Engineer: The target is the TIR domain of Drosophila melanogaster Toll-like receptor 7: KLYDAVLLHSAKDSEFVCQHLAAQLETGRPPLRVCLQHRDLAHDATHYQLLEATRVSRRVVILLTRNFLQTEWARCELRRSVHDALRGRPQKLVIIEEPEVAFEAESDIELLPYLKTSAVHRIRRSDRHFWEKLRYAL

The starting binder is a nanobody: QVQLQESGGGLVQAGGSLRLSCAASGTSLSDSLAGWYRQAPGKEREFVATIDDDGSTNYADSVKGRFTISRDNAKNTVYLQMNSLKPEDTAVYYCAVQIESEGNKNYWGQGTQVTVSS

The predicted pose of the binder on its target:
């Protein structure tokens, strides 16, 4: 695999993703190869570009924020790429949940199946053991 | 089996205060994420506040500085202290908890009405 993870996130969360998530993953022990949606892919990546990024990545990571629900998850191409990438392989998905969205994401009919299955790793961003759990899931 | 009982709602004048309580039964809150949401008539349910098991909190911009979420694990209860209330805070307030030992399953309370008169 070209990447250990592709990180799907809202462009509005790019500063946090670049400064904190990616920085810790790419410089930690062992260093991980991370594809960032808005750093490493085209701004309006098509279904095929998104699906290829997921195919060359060991894991698909979603940073689940209100921004993500309102922007990226509203995009049909992103939802289709996620569903296609995870068909038969739900363990490939890792969800990082910010606290303000943990309860409201359940009302999204296309997200709900992933939130309810034990095969999908769900990690609260504010978990005491966040980094340990994240690295274990990747 | 897990039940959330909300209390503390009511009618209050603008500028006043209320304290909402959410008591859990059938589970322990000690390793839970807890939160408050609210829904005004004709509007979608909106985020108010969360508190995680390490005590870290998050607030909606519209309530920051006026509302305080807290928890008392010994009493298995989550609180929302609401100060400087405004008529736009009028809503049904819902408690929610996410239980880690049950695979991060979410539970919701029945709601308690808060009405702020001008």
């Amino acid at each position: 695999k070209l990447y250990d993870a592709v990180l799907l996130h809202s462009a509005k969360d790019s500063e946090f993703v670049c400064q904190h998530l990616a920085a810790q993953l790419e410089t930690g022990r062992p260093p991980l190869r991370v594809c960032l949606q808005h750093r490493d892919l085209a701004h309006d990546a098509t279904h095929y570009q998104l699906l290829e990024a997921t195919r060359v990545s060991r894991r698909v990571v979603i940073l689940l924020t209100r921004n993500f629900l309102q922007t990226e998850w509203a995009r049909c191409e992103l939802r289709r790429s996620v569903h296609d990438a995870l068909r038969g392989r739900p363990q490939k998905l890792v969800i990082i949940e910010e606290p303000e969205v943990a309860f409201e994401a359940e009302s999204d009919i296309e997200l709900l199946p992933y939130l309810k299955t034990s095969a999908v790793h769900r990690i609260r961003r504010s978990d005491r053991h966040f980094w340990e759990k994240l690295r274990y899931a990747l | 089996q897990v039940q959330l009982q909300e209390s503390g709602g009511g009618l209050v004048q603008a500028g006043g205060s209320l304290r909402l309580s959410c008591a859990a039964s059938g589970t322990s809150l000690s390793d839970s994420l807890a939160g408050w949401y609210r829904q005004a008539p004709g509007k979608e349910r909106e985020f108010v506040a969360t508190i995680d098991d390490d005590g870290s909190t998050n607030y909606a911009d519209s309530v920051k500085g006026r509302f305080t979420i807290s928890r008392d694990n010994a009493k298995n209860t989550v609180y929302l202290q609401m100060n400087s209330l405004k008529p736009e805070d009028t809503a049904v307030y819902y408690c929610a908890v996410q239980i880690e030992s049950e695979g991060n399953k979410n539970y919701w309370g029945q709601g308690t009405q808060v009405t702020v008169s001008s």

How does it sit?

Analyst: It has no reliable placement on the target. All structures here come from models, and the effects on binding are predicted from them, not measured. Numbering runs sequentially along each chain, without an antibody scheme. Each mutant is compared with the best design so far, the reference.

Engineer: What does Leu33Val in CDR1 do?

Analyst: It ranks lower, so leucine stays. Valine is shorter and branches nearer the backbone, but neither design docks convincingly, so contacts cannot explain the result.

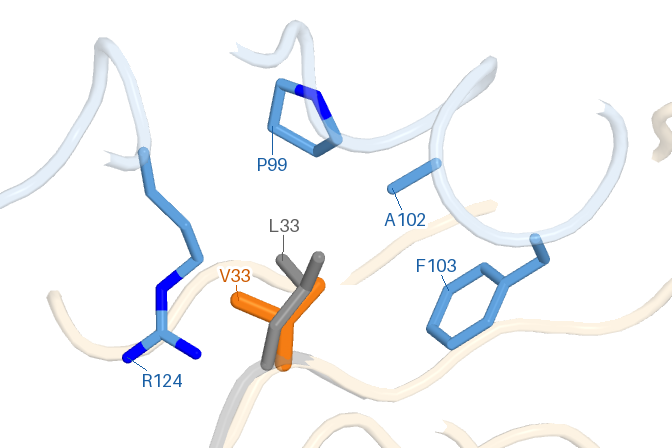
Leu33Val, with the old side chain gray, the new one orange, and target Pro99, Ala102, Phe103 and Arg124 blue. These views use one predicted model apiece and draw its polar contacts as dashes; a bond that most other predictions lack is treated as absent in the text.

Engineer: And Asp52Ala in CDR2?

Analyst: That is expected to help, and it becomes the reference. The binder now takes a defined position, with Ala52 grazing target Ser126. Removing a negative charge near target Asp127 may be the benefit.

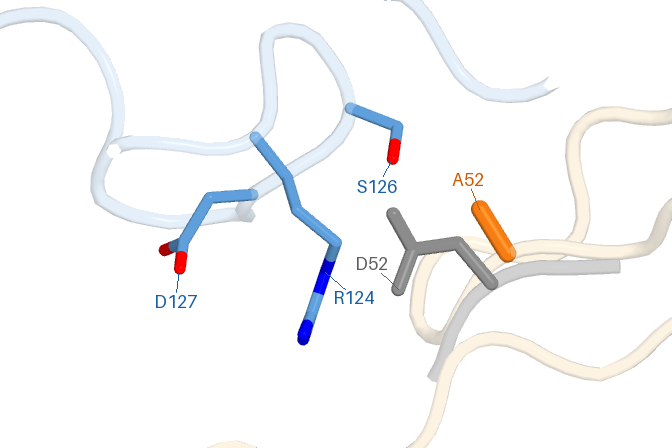
Asp52Ala with target Arg124, Ser126 and Asp127.

Engineer: What about Gln98Trp in CDR3?

Analyst: It is predicted to destabilize the complex greatly. Gln98 rests against target Phe103 and hydrogen-bonds to target Arg124, whereas the mutant has no dependable pose. A bulky indole probably cannot replace that slender polar side chain.

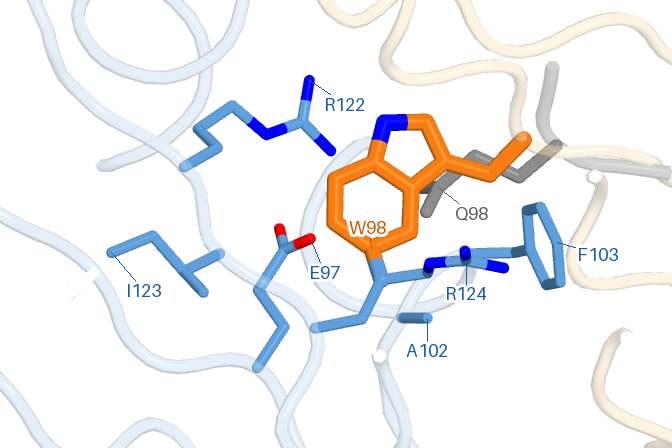
Gln98Trp with target Glu97, Phe103 and Arg124.

Engineer: How do Ser56Leu and Asn58Ser fare together in CDR2?

Analyst: They underperform in silico and are dropped. In the reference, Ser56 has no consistent partner and Asn58 only brushes target Glu100. Those sparse contacts do not explain why the mutant's placement becomes uncertain.

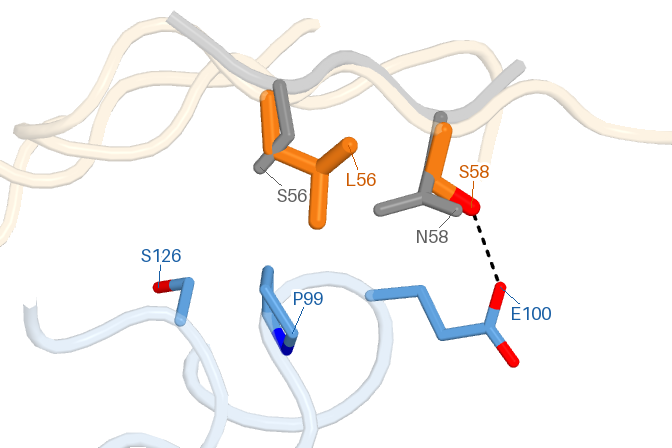
Ser56Leu and Asn58Ser with target Pro99, Glu100 and Ser126.

Engineer: And Asn58Ser alone?

Analyst: It ranks higher and is carried forward. The smaller serine nestles against target Glu100, and the binder's framework Tyr37 gains contact with target Glu104. This points to Ser56Leu as the liability in the pair.

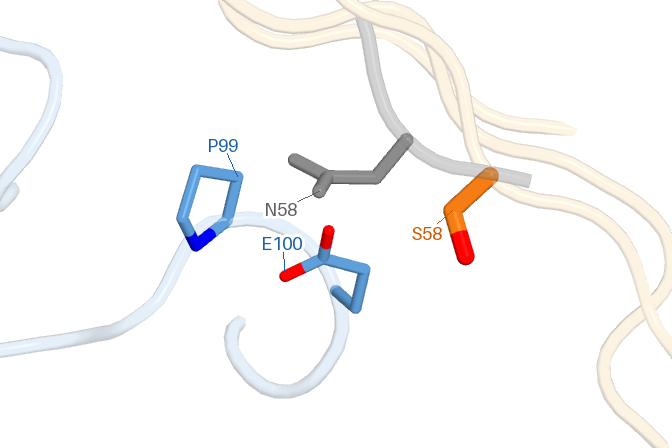
Asn58Ser with target Pro99 and Glu100.

Engineer: What happens with Asn104Arg and Asn106Leu in CDR3?

Analyst: The pair is expected to hurt badly. Binder Asn104 hydrogen-bonds to target Arg122 and Arg124. Binder Asn106 lies against target Phe103 and bonds to the target's Glu106 and Ala102 backbone. The mutant has no settled pose. Leucine cannot make those side-chain bonds, and arginine may repel the target's arginines, but either substitution could be responsible.

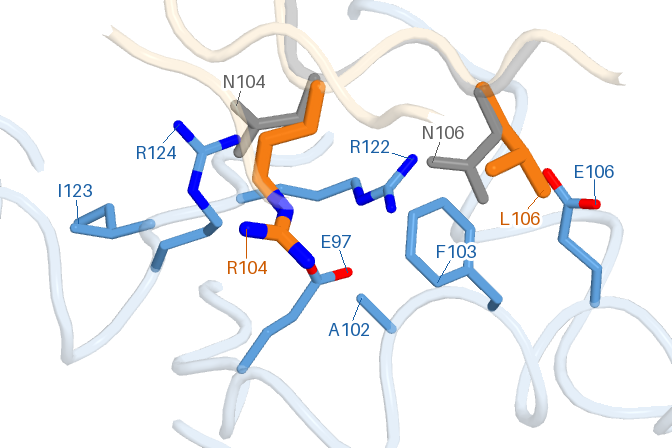
Asn104Arg and Asn106Leu overlaid on the earlier design's pose, with target Ala102, Phe103, Glu106, Arg122 and Arg124.

Engineer: How about Thr50His in CDR2 with Gln98Leu?

Analyst: That mutant ranks far lower. Thr50 only skims target Pro99 and Glu100, while Gln98 engages target Phe103 and Arg124. With both replaced, docking becomes unreliable. Losing the glutamine's hydrogen bond is a plausible cause, though histidine may contribute.

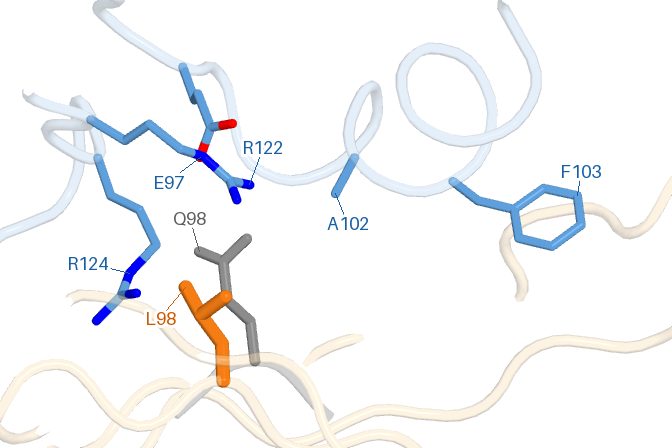
Gln98Leu with target Glu97, Phe103 and Arg124.

Engineer: What does Glu100Trp do in the binder's CDR3?

Analyst: It is predicted to destabilize the complex. The glutamate forms a salt bridge with target Lys133, despite lying near the like-charged target Asp127. Tryptophan instead leans on target Arg124, while binder Asp31 and Leu33 lose contacts with that arginine and Asp31 loses its salt bridge to target Arg128. The new packing apparently cannot repay those losses.

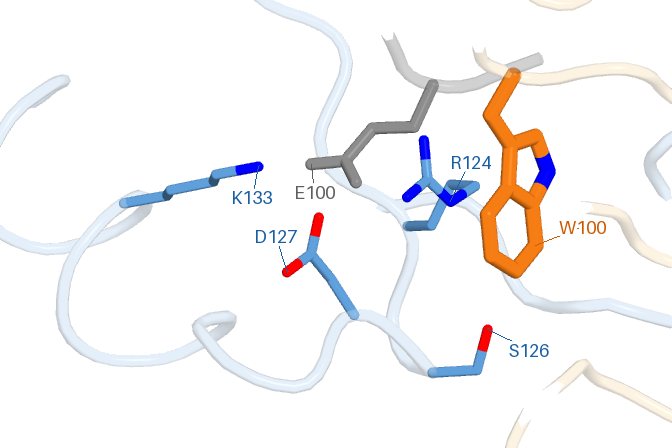
Binder Glu100Trp with target Arg124, Asp127 and Lys133.

Engineer: And Gln98Trp again, now with Ser58 present?

Analyst: It again underperforms severely in silico. The glutamine's contacts with target Phe103 and Arg124 give way to an uncertain pose, so Ser58 offers no rescue.

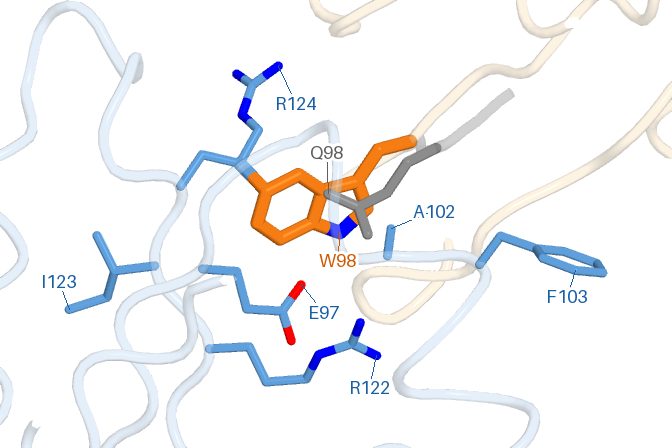
Gln98Trp with target Phe103, Arg122 and Arg124.

Engineer: What about a small residue there, Gln98Ala?

Analyst: This too ranks far lower. Alanine has no side-chain group to bond with target Arg124 and little surface for target Phe103, and no clear pose emerges. With tryptophan and alanine both disfavored, glutamine's reach and amide together seem to matter.

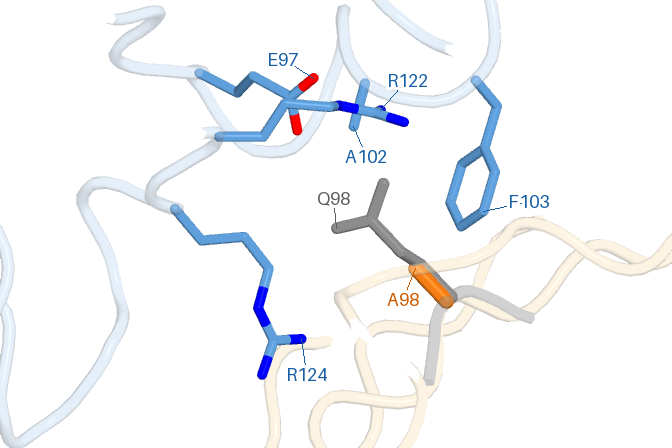
Gln98Ala with target Glu97, Phe103 and Arg124.

Engineer: How do Ala52Val and Asp53Tyr fare in CDR2?

Analyst: They are expected to hurt greatly. Ala52 sits against target Pro99, while Asp53 makes a salt bridge with target Arg124 and a hydrogen bond to target Ser126. The mutant cannot be placed reliably. Lost charge pairing or crowding could explain this, but the two substitutions are not separated.

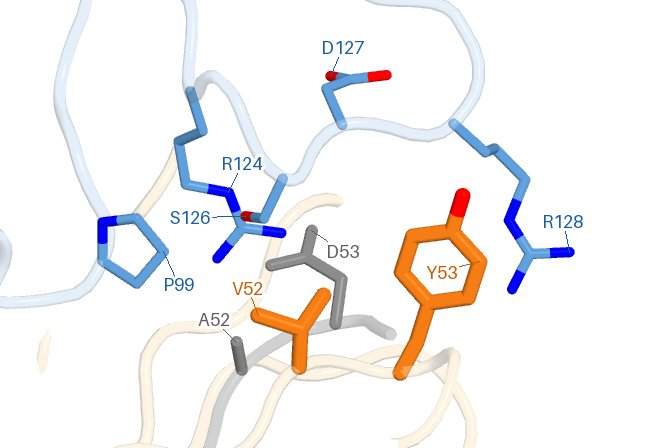
Ala52Val and Asp53Tyr with target Pro99, Arg124 and Ser126.

Engineer: And Gly103Asp with Asn104Tyr in CDR3?

Analyst: This pair outperforms the reference in silico and replaces it. Gly103 grazes target Arg122, and Asp103 only brushes that residue and target Ser118. Tyr104 gives up asparagine's bond to target Arg124 but keeps one to the Arg122 backbone and lies against both arginines. Elsewhere, binder Tyr37 gains a hydrogen bond to target Glu104, and binder Asp53 loses packing against target Arg124. Aromatic rings pair well with arginine, which may explain the gain, though neither substitution is isolated.

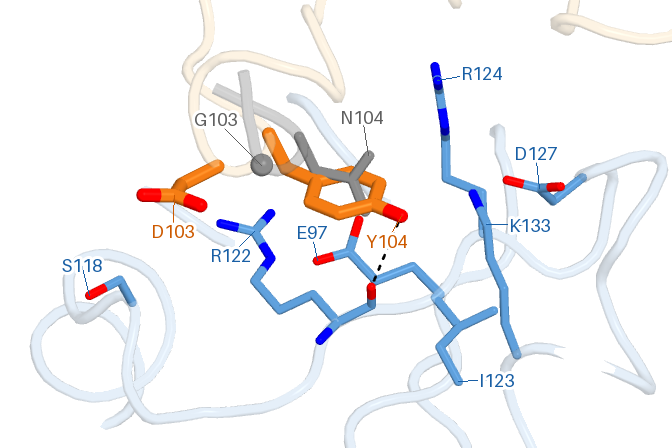
Gly103Asp and Asn104Tyr with target Ser118, Arg122 and Arg124.

Engineer: What does Asp103Tyr do on top of that?

Analyst: It is predicted to stabilize the complex and is kept. Where aspartate hardly reaches the target, tyrosine spreads over its Lys116, Thr117, Ser118 and Arg122 and hydrogen-bonds to the backbones of its Thr117 and Val120. That seems to outweigh two lost hydrogen bonds, from binder Asp31 to target Arg124 and from binder Gln98 to target Glu97.

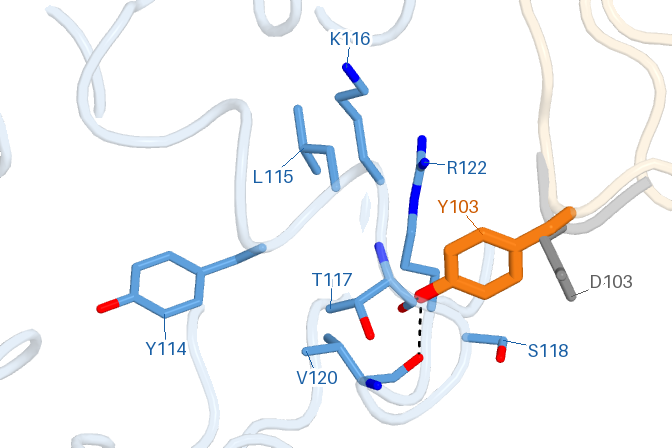
Asp103Tyr with target Lys116, Thr117, Ser118, Val120 and Arg122.

Engineer: How about Ala52Glu?

Analyst: It ranks far lower. Glutamate keeps alanine's contact with target Pro99 and adds a hydrogen bond to target Ser126, while binder Phe47 picks up target Glu100. However, binder Asp53 loses its hold on Ser126, and binder Tyr37 its bond to target Glu104. The neighboring acids may compete for the serine, which fits alanine also ranking above aspartate here.

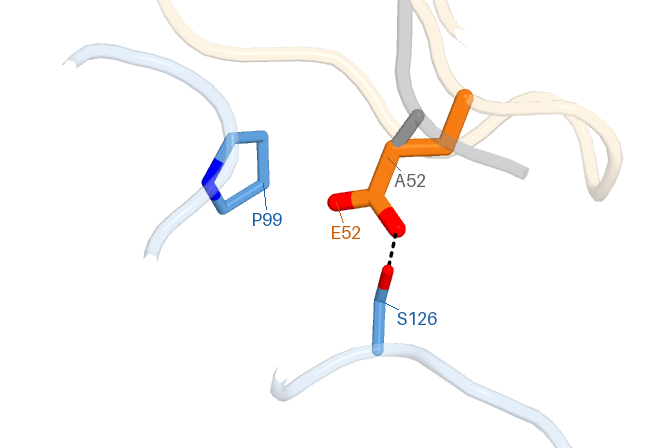
Ala52Glu with target Pro99 and Ser126.

Engineer: What happens with Ser32Gln and Leu33Ile in CDR1?

Analyst: Together they are expected to help, giving a new reference. Ser32 only skims target Arg124, whereas the longer glutamine hydrogen-bonds to it. Ile33 keeps leucine's contacts with target Pro99, Phe103 and Arg124 and adds Ala102. Binder Asp31 and Gln98 also gain backbone hydrogen bonds to Arg124. Polar reach and a closer hydrophobic fit may both contribute.

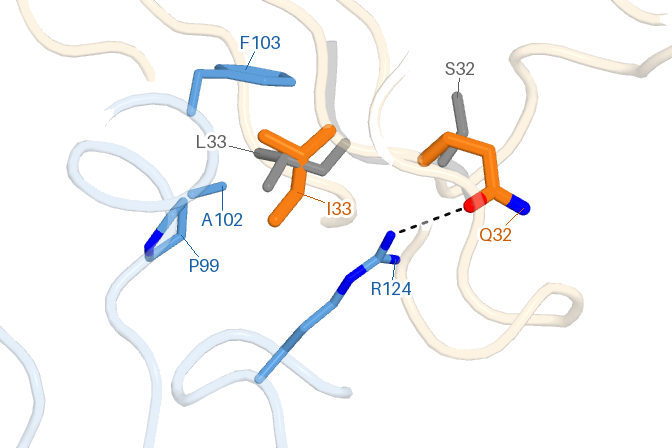
Ser32Gln and Leu33Ile with target Pro99, Ala102, Phe103 and Arg124.

Engineer: And Thr50Arg with Ser58Tyr in CDR2?

Analyst: The prediction is that they strongly destabilize the complex. Thr50 lightly touches target Pro99 and Glu100, and Ser58 sits against that glutamate and hydrogen-bonds to it. The mutant has no trustworthy pose, perhaps because one or both larger side chains lack room.

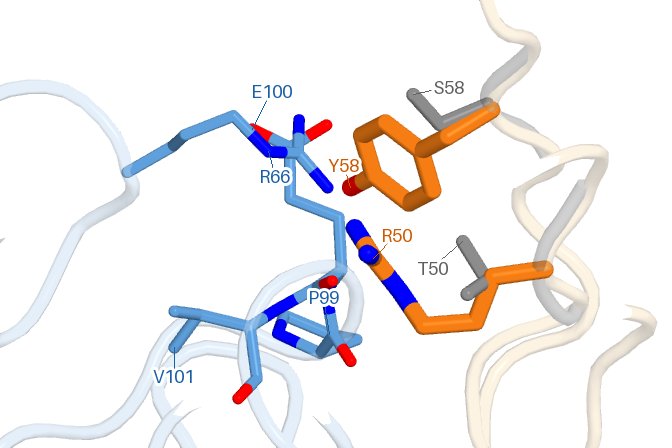
Thr50Arg and Ser58Tyr overlaid on the earlier design's pose, with target Arg66, Pro99 and Glu100.

Engineer: Which design ranks highest overall?

Analyst: The one carrying Ser32Gln, Leu33Ile, Asp52Ala, Asn58Ser, Gly103Tyr and Asn104Tyr: QVQLQESGGGLVQAGGSLRLSCAASGTSLSDQIAGWYRQAPGKEREFVATIADDGSTSYADSVKGRFTISRDNAKNTVYLQMNSLKPEDTAVYYCAVQIESEYYKNYWGQGTQVTVSS

It ranks far higher than the start, and its interface is predicted with confidence.

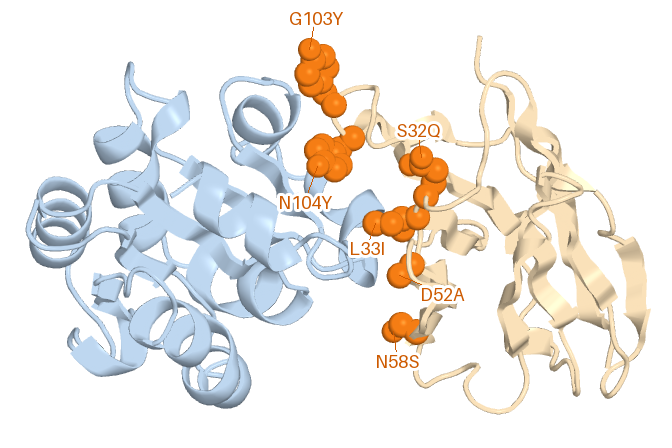
The final complex, with the target pale blue, the binder pale orange and side chains that differ from the start as orange spheres.

Engineer: So what does this target want from a binder?

Analyst: The predictions favor surrounding two target residues. Phe103 takes packing from binder Ile33, Tyr37, Ala96, Gln98, Asn106 and Trp108. Arg124 takes hydrogen bonds from binder Asp31, Gln32 and Gln98, and salt bridges from binder Asp53 and Glu100, the latter also pairing with target Lys133.

Around them, the models favor small side chains at binder positions 52 and 58, and hydrogen-bond donors at 37, 58, 106 and 108 facing the target's glutamates. Tyrosines suit binder positions 103 and 104, although Tyr103 retains only its contact with target Ser118 in the final model.

The predictions argue against replacing binder Gln98, an acid at 52, tryptophan at 100 and probably leucine at 56. Valine at 33 is disfavored in the starting design. Bulk at 50 or 58, and replacing Asp53 or Asn106, also look risky, though that evidence comes only from paired substitutions.